# Designing a minibinder for a Methylobacterium DnaA N-terminal domain-containing protein

Target, a DnaA N-terminal domain-containing protein from an unclassified Methylobacterium: MHVDESVSGGGGSGGGNGSTEAAAAWGRVKRRLRAELGEDVFASWFARLELDCVVGGTARLTVPTRFLKSWIESHYLDRVLNTFKAEVEEIGRIEVGVRGTTAPVRPTRSRRHASLTLS

Starting binder: SNALKSARFIREMVDYAIEVAAEEGGVSEARIRRIVEQAARENPYDERRAANRAFRRVMRIARQQ

Predicted complex (target, then binder):
Amino acid sequence: MHVDESVSGGGGSGGGNGSTEAAAAWGRVKRRLRAELGEDVFASWFARLELDCVVGGTARLTVPTRFLKSWIESHYLDRVLNTFKAEVEEIGRIEVGVRGTTAPVRPTRSRRHASLTLS
Amino acid sequence: SNALKSARFIREMVDYAIEVAAEEGGVSEARIRRIVEQAARENPYDERRAANRAFRRVMRIARQQ
Repeated sequence: MHVDESVSGGGGSGGGNGSTEAAAAWGRVKRRLRAELGEDVFASWFARLELDCVVGGTARLTVPTRFLKSWIESHYLDRVLNTFKAEVEEIGRIEVGVRGTTAPVRPTRSRRHASLTLS
Repeated sequence: SNALKSARFIREMVDYAIEVAAEEGGVSEARIRRIVEQAARENPYDERRAANRAFRRVMRIARQQ
């Protein structure tokens, strides 16, 4: 049964288009990882792992540091993939990105930076 | 060469542990280093086990503060 979205004032303030289904699946994945690896291992490596989105059979996850990205990729990537596949059959790949701790933002040169406004 | 790898492992673990512990209650770098070094000595051939033991203790201490 489709969820009816006939709200007349429906604003597009839902920036994250991740569906409730993806969020629920991610919750189940984390519970399985905790059960399989134990509380301590989970708290060390997975408690700060967040789901960004699921697109085209790829689950895109994020972590706060590049070390944790490399650590998960080196030691746990297959476990994460297999656990995710058990909850979302379509998942065939895991990608891990870093959030918030590396910000070498390379913004396009903005001509507005040449503003002569001084205050 | 193996000493260099161990030093790199220690440094990376300490840096990560400092960052994560700061989110909880913080743990001094000196204490973190001692915990990581001890875990590495106890598990010289298993980086994963060493890391797991070290992190468990660091996080426990941080949450007590």

All structures here are predicted, and every verdict on binding is computed from them rather than measured.

## Trial 1

What happens on changing the binder's glutamate 23 to serine, glutamate 24 to serine and arginine 56 to glutamate? The design is expected to be a much weaker binder, with no reliable placement on the target.

In the baseline, here the starting design, Glu23 forms a salt bridge with target Arg48, and Arg56 with target Asp40. Glu24, in a loop, makes no lasting contact. Shortening one charged partner and reversing the other could both hurt, but their effects cannot be separated.

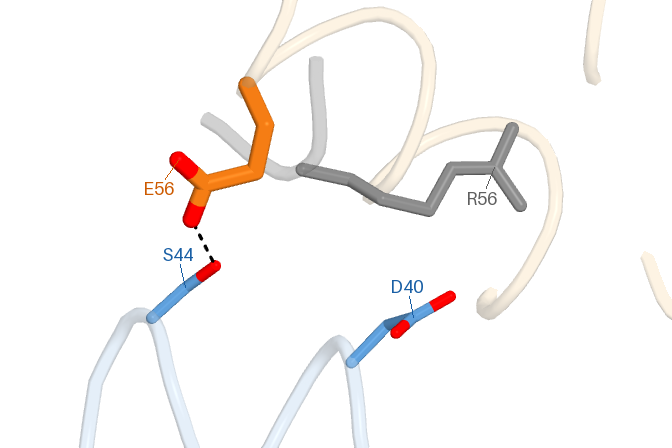
Arginine 56 to glutamate near target Asp40 and Ser44, with the old side chain gray, the new one orange and target residues blue. Throughout, dashed lines are the polar contacts of just the one model drawn; the text counts only contacts that most of the models share.

## Trial 2

How does alanine 51 to serine fare? It is predicted to impair binding severely.

Binder Ala51, on helix 3, rests against target Trp45 and Trp71, whereas the variant cannot be placed with confidence. A small hydroxyl may be costly to bury between these rings without a hydrogen-bond partner.

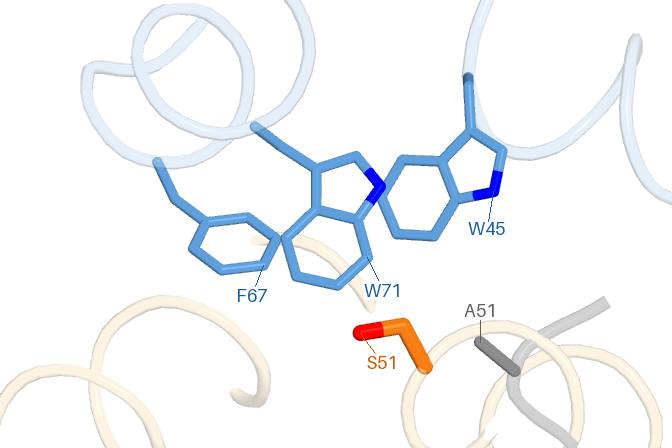
Alanine 51 to serine beside target Trp45, Phe67 and Trp71.

## Trial 3

What does glutamate 23 to leucine do? The modelled interface deteriorates, so the baseline stays.

Binder Glu23, on helix 1, pairs with the positive charge of target Arg48. Leucine still touches that arginine but cannot form a salt bridge, which suggests that the charge contributes more than contact alone.

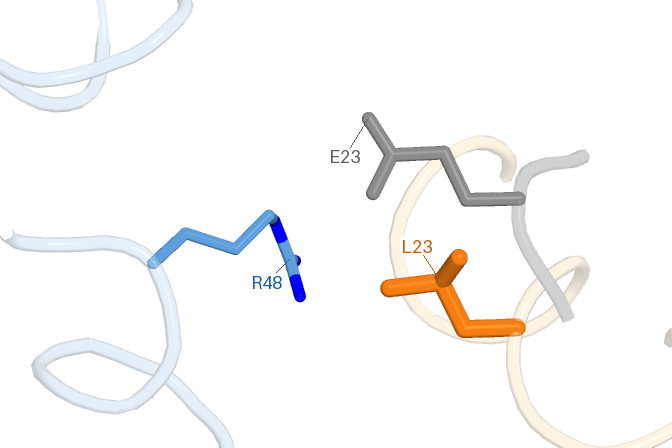
Glutamate 23 to leucine beside target Arg48.

## Trial 4

What follows from asparagine 52 to lysine? It is predicted to destabilize the complex greatly, leaving no dependable binding arrangement.

Binder Asn52, on helix 3, hydrogen-bonds to target Trp45. Lysine cannot accept a hydrogen bond from the tryptophan's ring NH, and its charge probably suits these aromatic surroundings less well than a neutral amide.

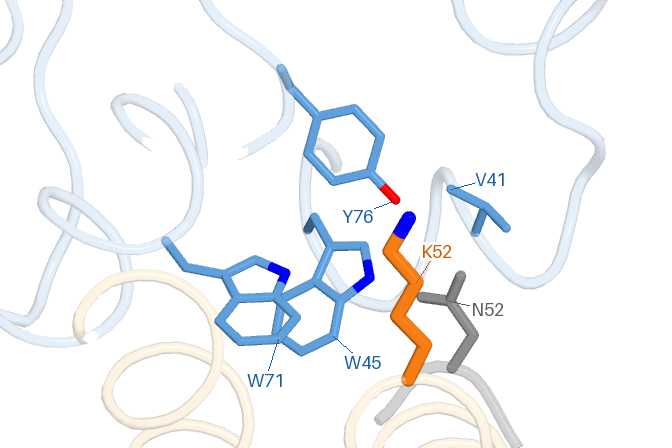
Asparagine 52 to lysine, overlaid on the earlier pose, near target Val41, Trp45, Trp71 and Tyr76.

## Trial 5

Does arginine 8 to glutamate make a difference? The mutation is expected to help, and it enters the baseline.

Neither side chain at this helix 1 position keeps in contact with the target. Elsewhere, binder Asn52 gains a hydrogen bond to target Tyr76. The effect seems indirect, and the contacts do not reveal how it arises.

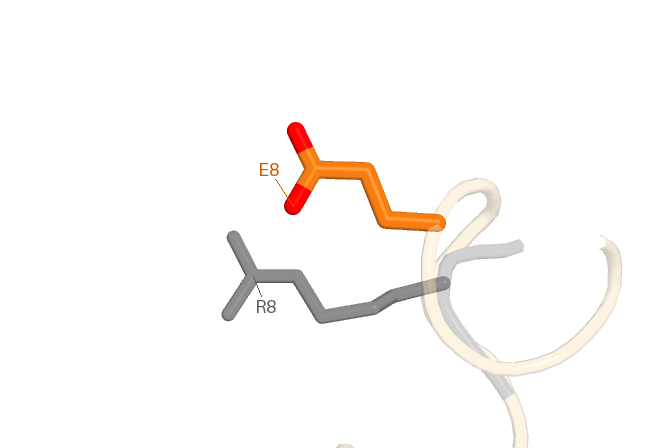
Arginine 8 to glutamate, with no target residue near enough to draw.

## Trial 6

What about glutamate 19 to glutamine? Predicted binding is essentially unchanged, and the baseline keeps Glu19.

The glutamate, on helix 1, has no consistent partner, while glutamine leans against target Arg48. Meanwhile, target Tyr76 loses its contact with binder Arg48 and its hydrogen bond to binder Asn52. Gain and loss may roughly cancel.

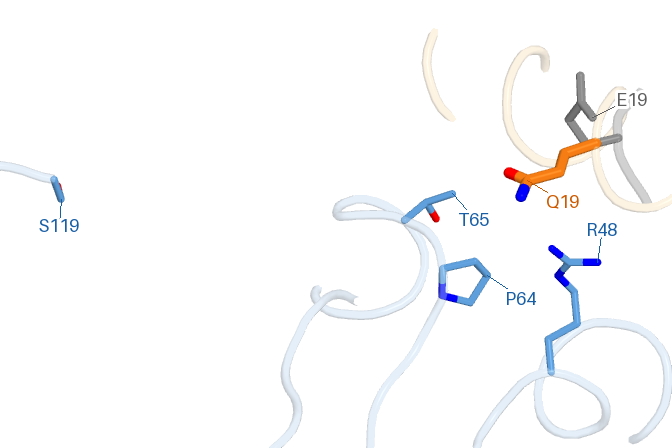
Glutamate 19 to glutamine near target Arg48, Pro64 and Thr65.

## Trial 7

How do tyrosine 16 to phenylalanine, glutamate 47 to lysine and asparagine 52 to arginine work together? They are expected to hurt badly, and the binder's position becomes uncertain.

Binder Tyr16 lies against target Trp45, Phe67 and Leu68 and hydrogen-bonds to the Ser44 backbone, a bond that phenylalanine's side chain cannot make. Binder Glu47 hydrogen-bonds to target His75, and binder Asn52 to target Trp45 and Tyr76. Each mutation disturbs a polar interaction, so none can be singled out.

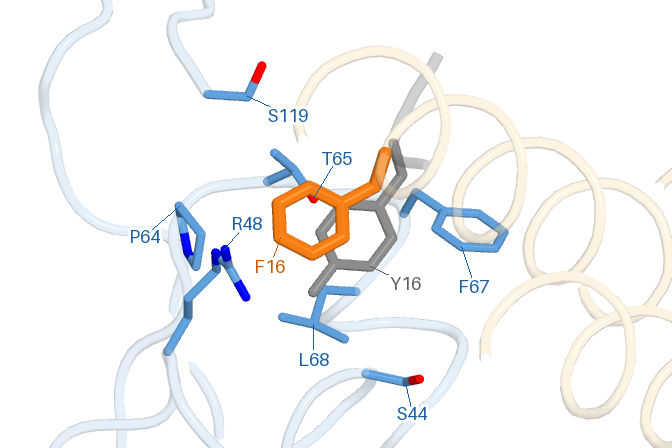
Tyrosine 16 to phenylalanine, overlaid on the earlier pose, near target Ser44, Arg48, Phe67 and Leu68.

## Trial 8

What comes of alanine 51 to tyrosine? The design is expected to be a much stronger binder and becomes the baseline.

Alanine touches target Trp45 and Trp71, while tyrosine settles mainly against Trp71. Binder Tyr16 gains contact with target Ser44 and a hydrogen bond to target Arg48, and binder Met59 reaches target Asp40, although binder Val20 loosens from target Arg48. Tyrosine carries a hydroxyl, as serine does, but its broad ring probably supplies the nonpolar surface this patch favors.

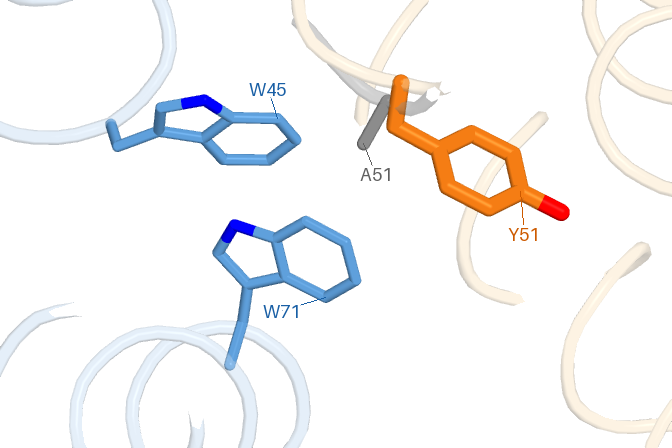
Alanine 51 to tyrosine beside target Trp45 and Trp71.

## Trial 9

What results from changing the binder's valine 20 to leucine, arginine 48 to methionine and asparagine 52 to aspartate? The modelled interface deteriorates sharply, and no convincing complex emerges.

Binder Val20 only grazes target Ser44 and Arg48. Binder Arg48 lies along target His75 and Tyr76 and hydrogen-bonds to the His75 backbone, which methionine's side chain cannot do. Aspartate brings a negative charge to where binder Asn52 meets target Val41, Trp45 and Tyr76. Any of these mutations could contribute.

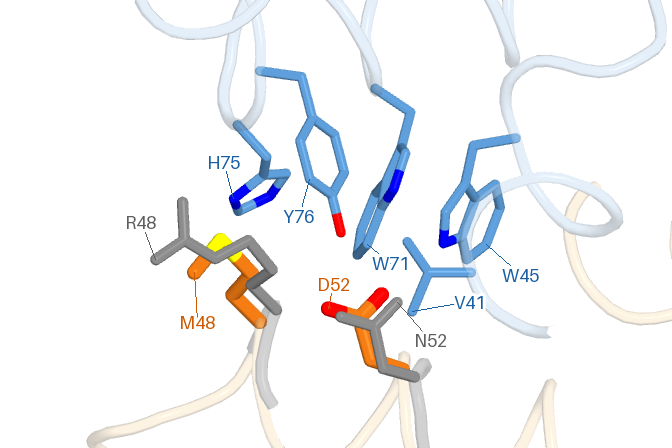
Asparagine 52 to aspartate and arginine 48 to methionine, overlaid on the earlier pose, near target Trp45, His75 and Tyr76.

## Trial 10

What is the effect of glutamate 12 to methionine, methionine 13 to tryptophan and asparagine 52 to tryptophan? Together they are predicted to impair binding heavily, with no trustworthy placement of the binder.

Binder Glu12 touches target Phe67, and binder Met13 fits against target Trp45, Phe67 and Trp71. The new tryptophans may crowd this aromatic surface, and the amide at binder position 52 is also gone. The individual costs remain unknown.

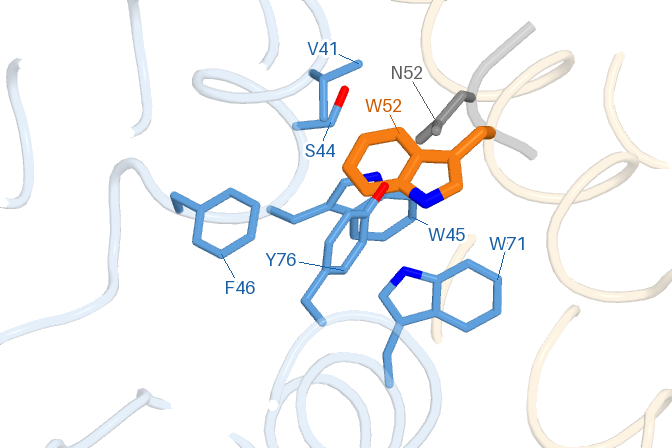
Asparagine 52 to tryptophan, overlaid on the earlier pose, near target Val41, Trp45, Trp71 and Tyr76.

## Trial 11

How does the design respond to phenylalanine 9 to leucine? It is expected to be a far weaker binder, without a well-defined position on the target.

Binder Phe9, on helix 1, sits against target Phe67 and Trp71. Leucine is hydrophobic but smaller, and with its present neighbors it may cover those rings too sparsely.

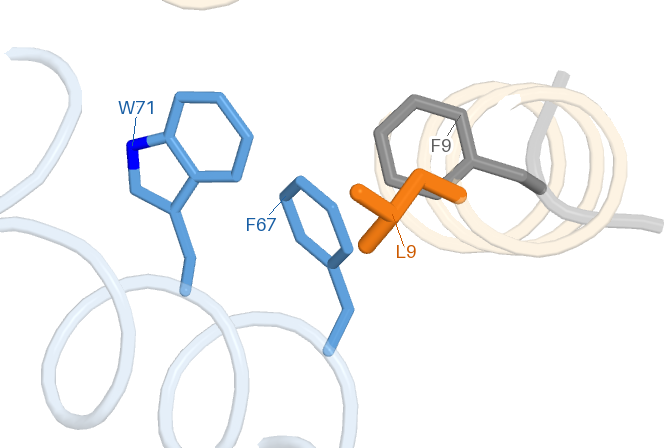
Phenylalanine 9 to leucine beside target Phe67 and Trp71.

## Trial 12

What if phenylalanine 9 to leucine comes with methionine 13 to phenylalanine and asparagine 52 to glutamine? The combination is predicted to stabilize the complex, and all three mutations join the baseline.

Binder Leu9 keeps the contacts with target Phe67 and Trp71. Binder Phe13 touches target Phe67, where methionine also reached Trp45 and Trp71. Binder Gln52, a longer amide, gives up target Tyr76 but hydrogen-bonds to Asp40, Ser44 and Trp45 while staying against Val41.

Elsewhere, binder Glu12 gains contact with target Arg66 and a hydrogen bond to Ser70, and binder Tyr16 trades side contact with target Ser44 for Thr65. Binder Met59 and Arg63 let go of target Asp40.

Since Leu9 alone is predicted to hurt, its companions appear to compensate. Phe13 may restore aromatic bulk, or Gln52 may anchor the binder better, but neither is tested alone.

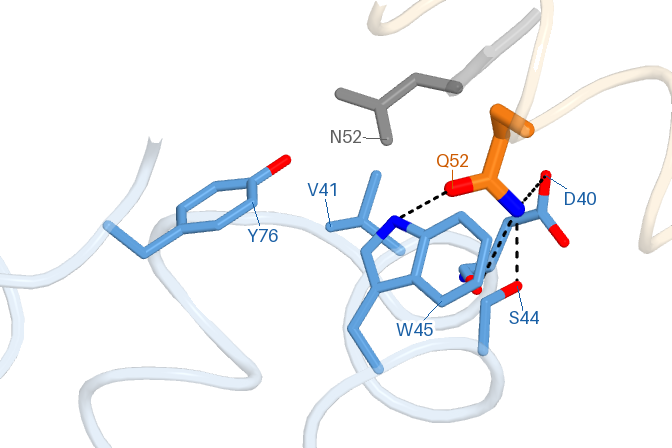
Asparagine 52 to glutamine near target Asp40, Val41, Ser44, Trp45 and Tyr76.

## Trial 13

Where does leucine 9 to alanine lead? It is predicted to destabilize the complex substantially.

Leucine contacts target Phe67 and Trp71, whereas alanine only brushes Phe67. Binder Glu12 also loses its hold on target Arg66 and Ser70. Position 9 seems to need hydrophobic bulk, perhaps partly to keep this stretch of helix 1 seated.

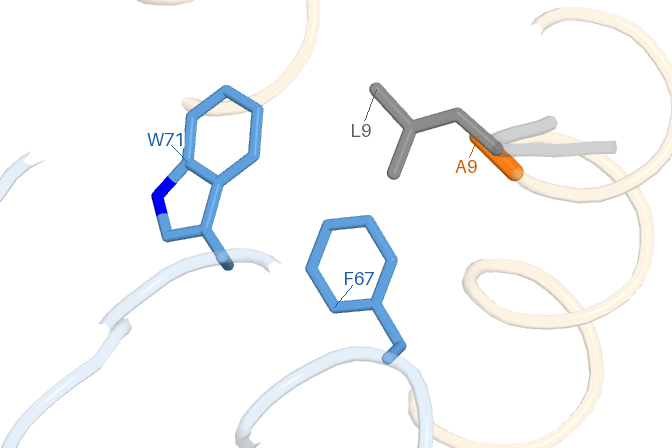
Leucine 9 to alanine beside target Phe67 and Trp71.

## Trial 14

How do phenylalanine 13 to leucine, glutamate 19 to lysine and tyrosine 51 to glutamine turn out? The modelled interface deteriorates drastically, leaving the binder's location in doubt.

Binder Phe13 meets target Phe67, and binder Tyr51 now spans target Trp45, Phe67 and Trp71. Binder Glu19 merely skims target Pro64 and Thr65. Stripping aromatic rings from the center is a plausible cause, though the charge reversal may add to it.

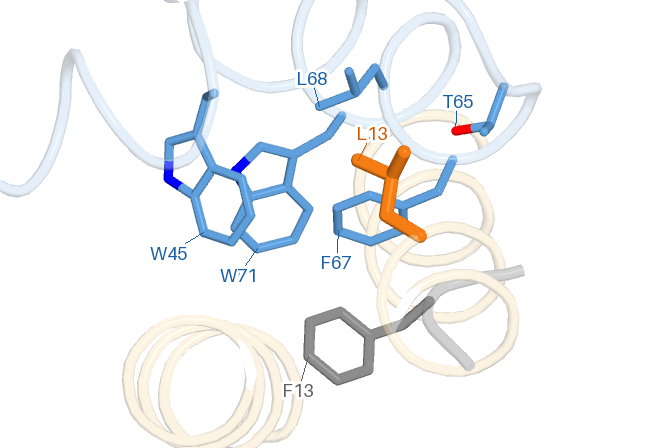
Phenylalanine 13 to leucine, overlaid on the earlier pose, near target Trp45, Phe67 and Trp71.

## Trial 15

What does glutamate 47 to aspartate change? It is expected to hurt greatly, and the prediction no longer settles on a credible complex.

Binder Glu47, on helix 3, runs along target Trp71 and hydrogen-bonds to His75. Aspartate keeps the charge but is one carbon shorter, so reach probably matters here.

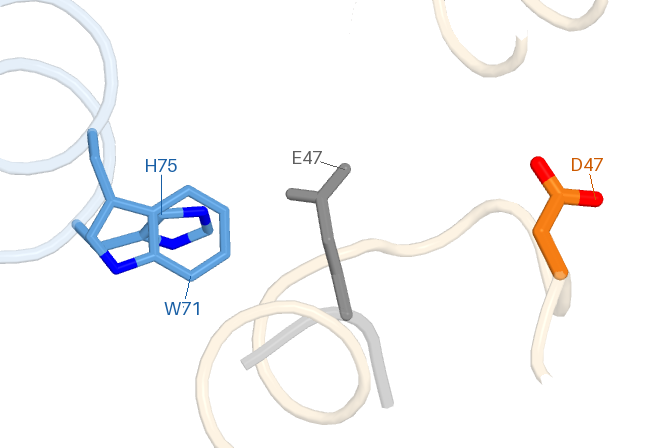
Glutamate 47 to aspartate, overlaid on the earlier pose, beside target Trp71 and His75.

## Trial 16

What happens with glutamate 12 to leucine, tyrosine 16 to valine and glutamate 47 to tryptophan? The design is expected to be a much weaker binder and cannot be positioned reliably.

The replacements cannot reproduce the baseline's hydrogen bonds from binder Glu12 to target Ser70, binder Tyr16 to target Ser44 and Arg48, or, probably, binder Glu47 to target His75. Valine also offers far less surface to target Trp45, Thr65, Phe67 and Leu68. These losses cannot be weighed separately.

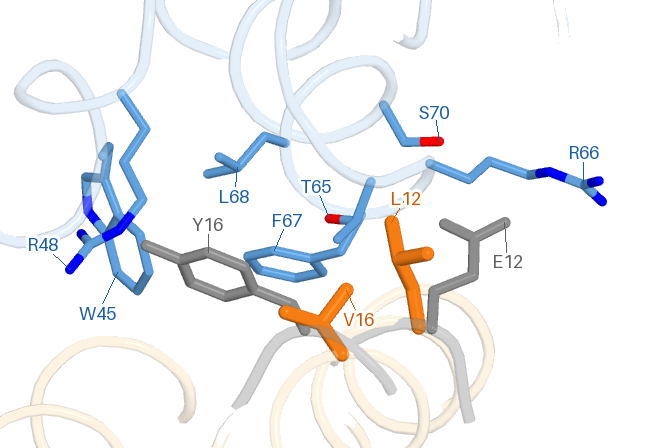
Tyrosine 16 to valine and glutamate 12 to leucine, overlaid on the earlier pose, near target Trp45, Arg48, Phe67 and Ser70.

## Trial 17

What about leucine 9 to methionine, phenylalanine 13 to leucine and glutamate 47 to valine? This set is predicted to impair binding severely, with no clear binding arrangement.

The changes at binder positions 9 and 13 stay hydrophobic but reshape the surface facing target Phe67. Valine lacks both the length and the carboxylate that binder Glu47 presents to target Trp71 and His75. Trial 15 makes that mutation a suspect without clearing the others.

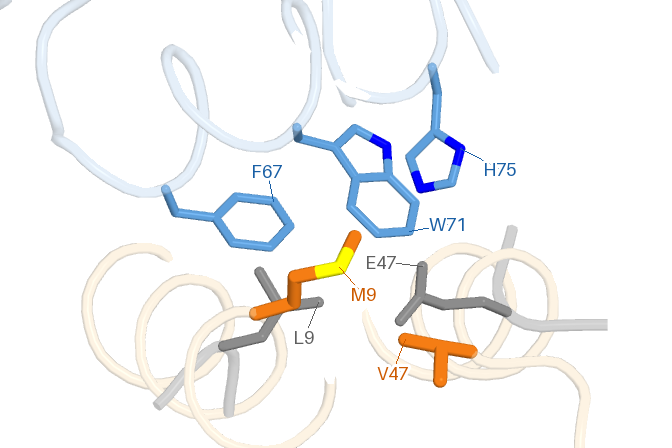
Leucine 9 to methionine and glutamate 47 to valine, overlaid on the earlier pose, near target Phe67, Trp71 and His75.

## Trial 18

What follows from changing the binder's glutamate 12 to tyrosine, tyrosine 16 to leucine and arginine 48 to leucine? They are predicted to destabilize the complex profoundly, and its geometry becomes uncertain.

A ring replaces the acid beside target Arg66 and Ser70, while binder position 16 loses its own ring and hydroxyl. Leucine also has less reach than binder Arg48, which lies against target Trp71 and His75. The harm may come from any or all of them.

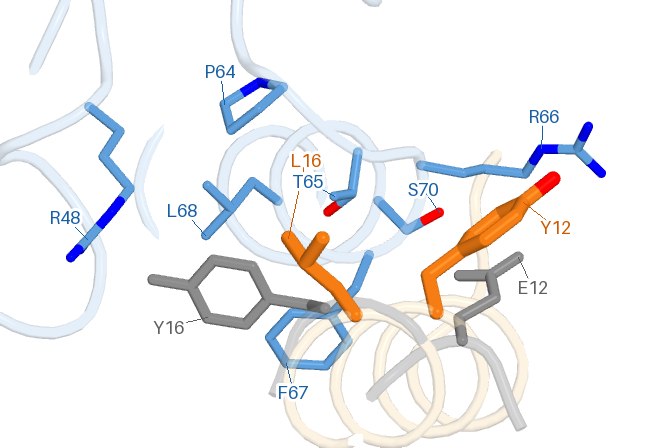
Tyrosine 16 to leucine and glutamate 12 to tyrosine, overlaid on the earlier pose, near target Arg48, Arg66, Phe67 and Ser70.

## Trial 19

How does glutamate 12 to phenylalanine fare alone? The modelled interface deteriorates steeply, and no secure placement remains.

Binder Glu12, on helix 1, touches target Arg66 and Phe67 and hydrogen-bonds to Ser70. Phenylalanine might seem a natural partner for Phe67, but it forfeits the hydrogen bond and the negative charge near the arginine. This edge of the site appears to prefer an acid.

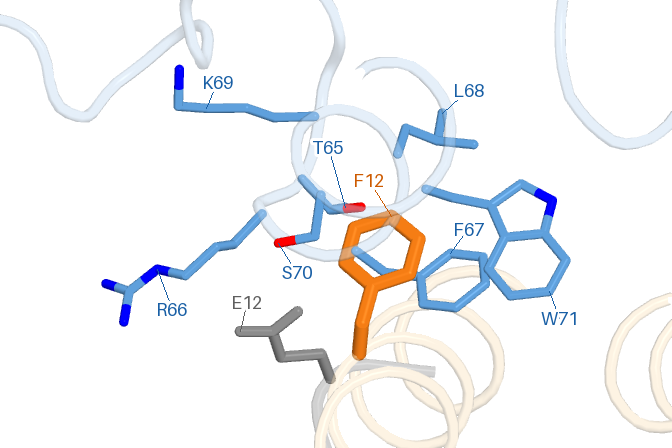
Glutamate 12 to phenylalanine near target Arg66, Phe67 and Ser70.

## The best design and what the target favors

The best design comes from trial 12 and carries Glu8, Leu9, Phe13, Tyr51 and Gln52. Its interface is modelled with confidence, and it is expected to be a much stronger binder than the starting design.

Final binder: SNALKSAELIREFVDYAIEVAAEEGGVSEARIRRIVEQAARENPYDERRAYQRAFRRVMRIARQQ

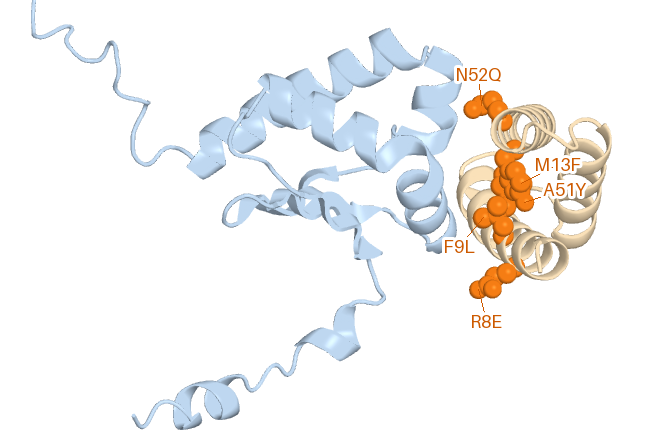
The final complex, with the target pale blue, the binder pale orange and side chains that differ from the start shown as orange spheres.

The predictions favor hydrophobic and aromatic cover for target Trp45, Phe67 and Trp71, supplied by binder Leu9, Phe13, Tyr16, Tyr51 and Phe55. Tyrosine at binder position 51 brings the clearest single predicted gain, while leucine at 9 is favored only in the company of Phe13 and Gln52. Binder Tyr16 also hydrogen-bonds to target Ser44 and Arg48, though it is never mutated alone.

Around this center, the models favor polar side chains with the right reach. Binder Glu12 meets target Ser70, Glu47 meets target His75, and the neutral amide of Gln52 meets target Asp40, Ser44 and Trp45. Salt bridges join binder Glu23 to target Arg48 and binder Arg56 to target Asp40. Away from the interface, glutamate is preferred to arginine at binder position 8.

The predictions argue against alanine at binder position 9, serine at 51, lysine at 52, a shorter acid at 47, and hydrophobic replacements for the glutamates at 12 and 23.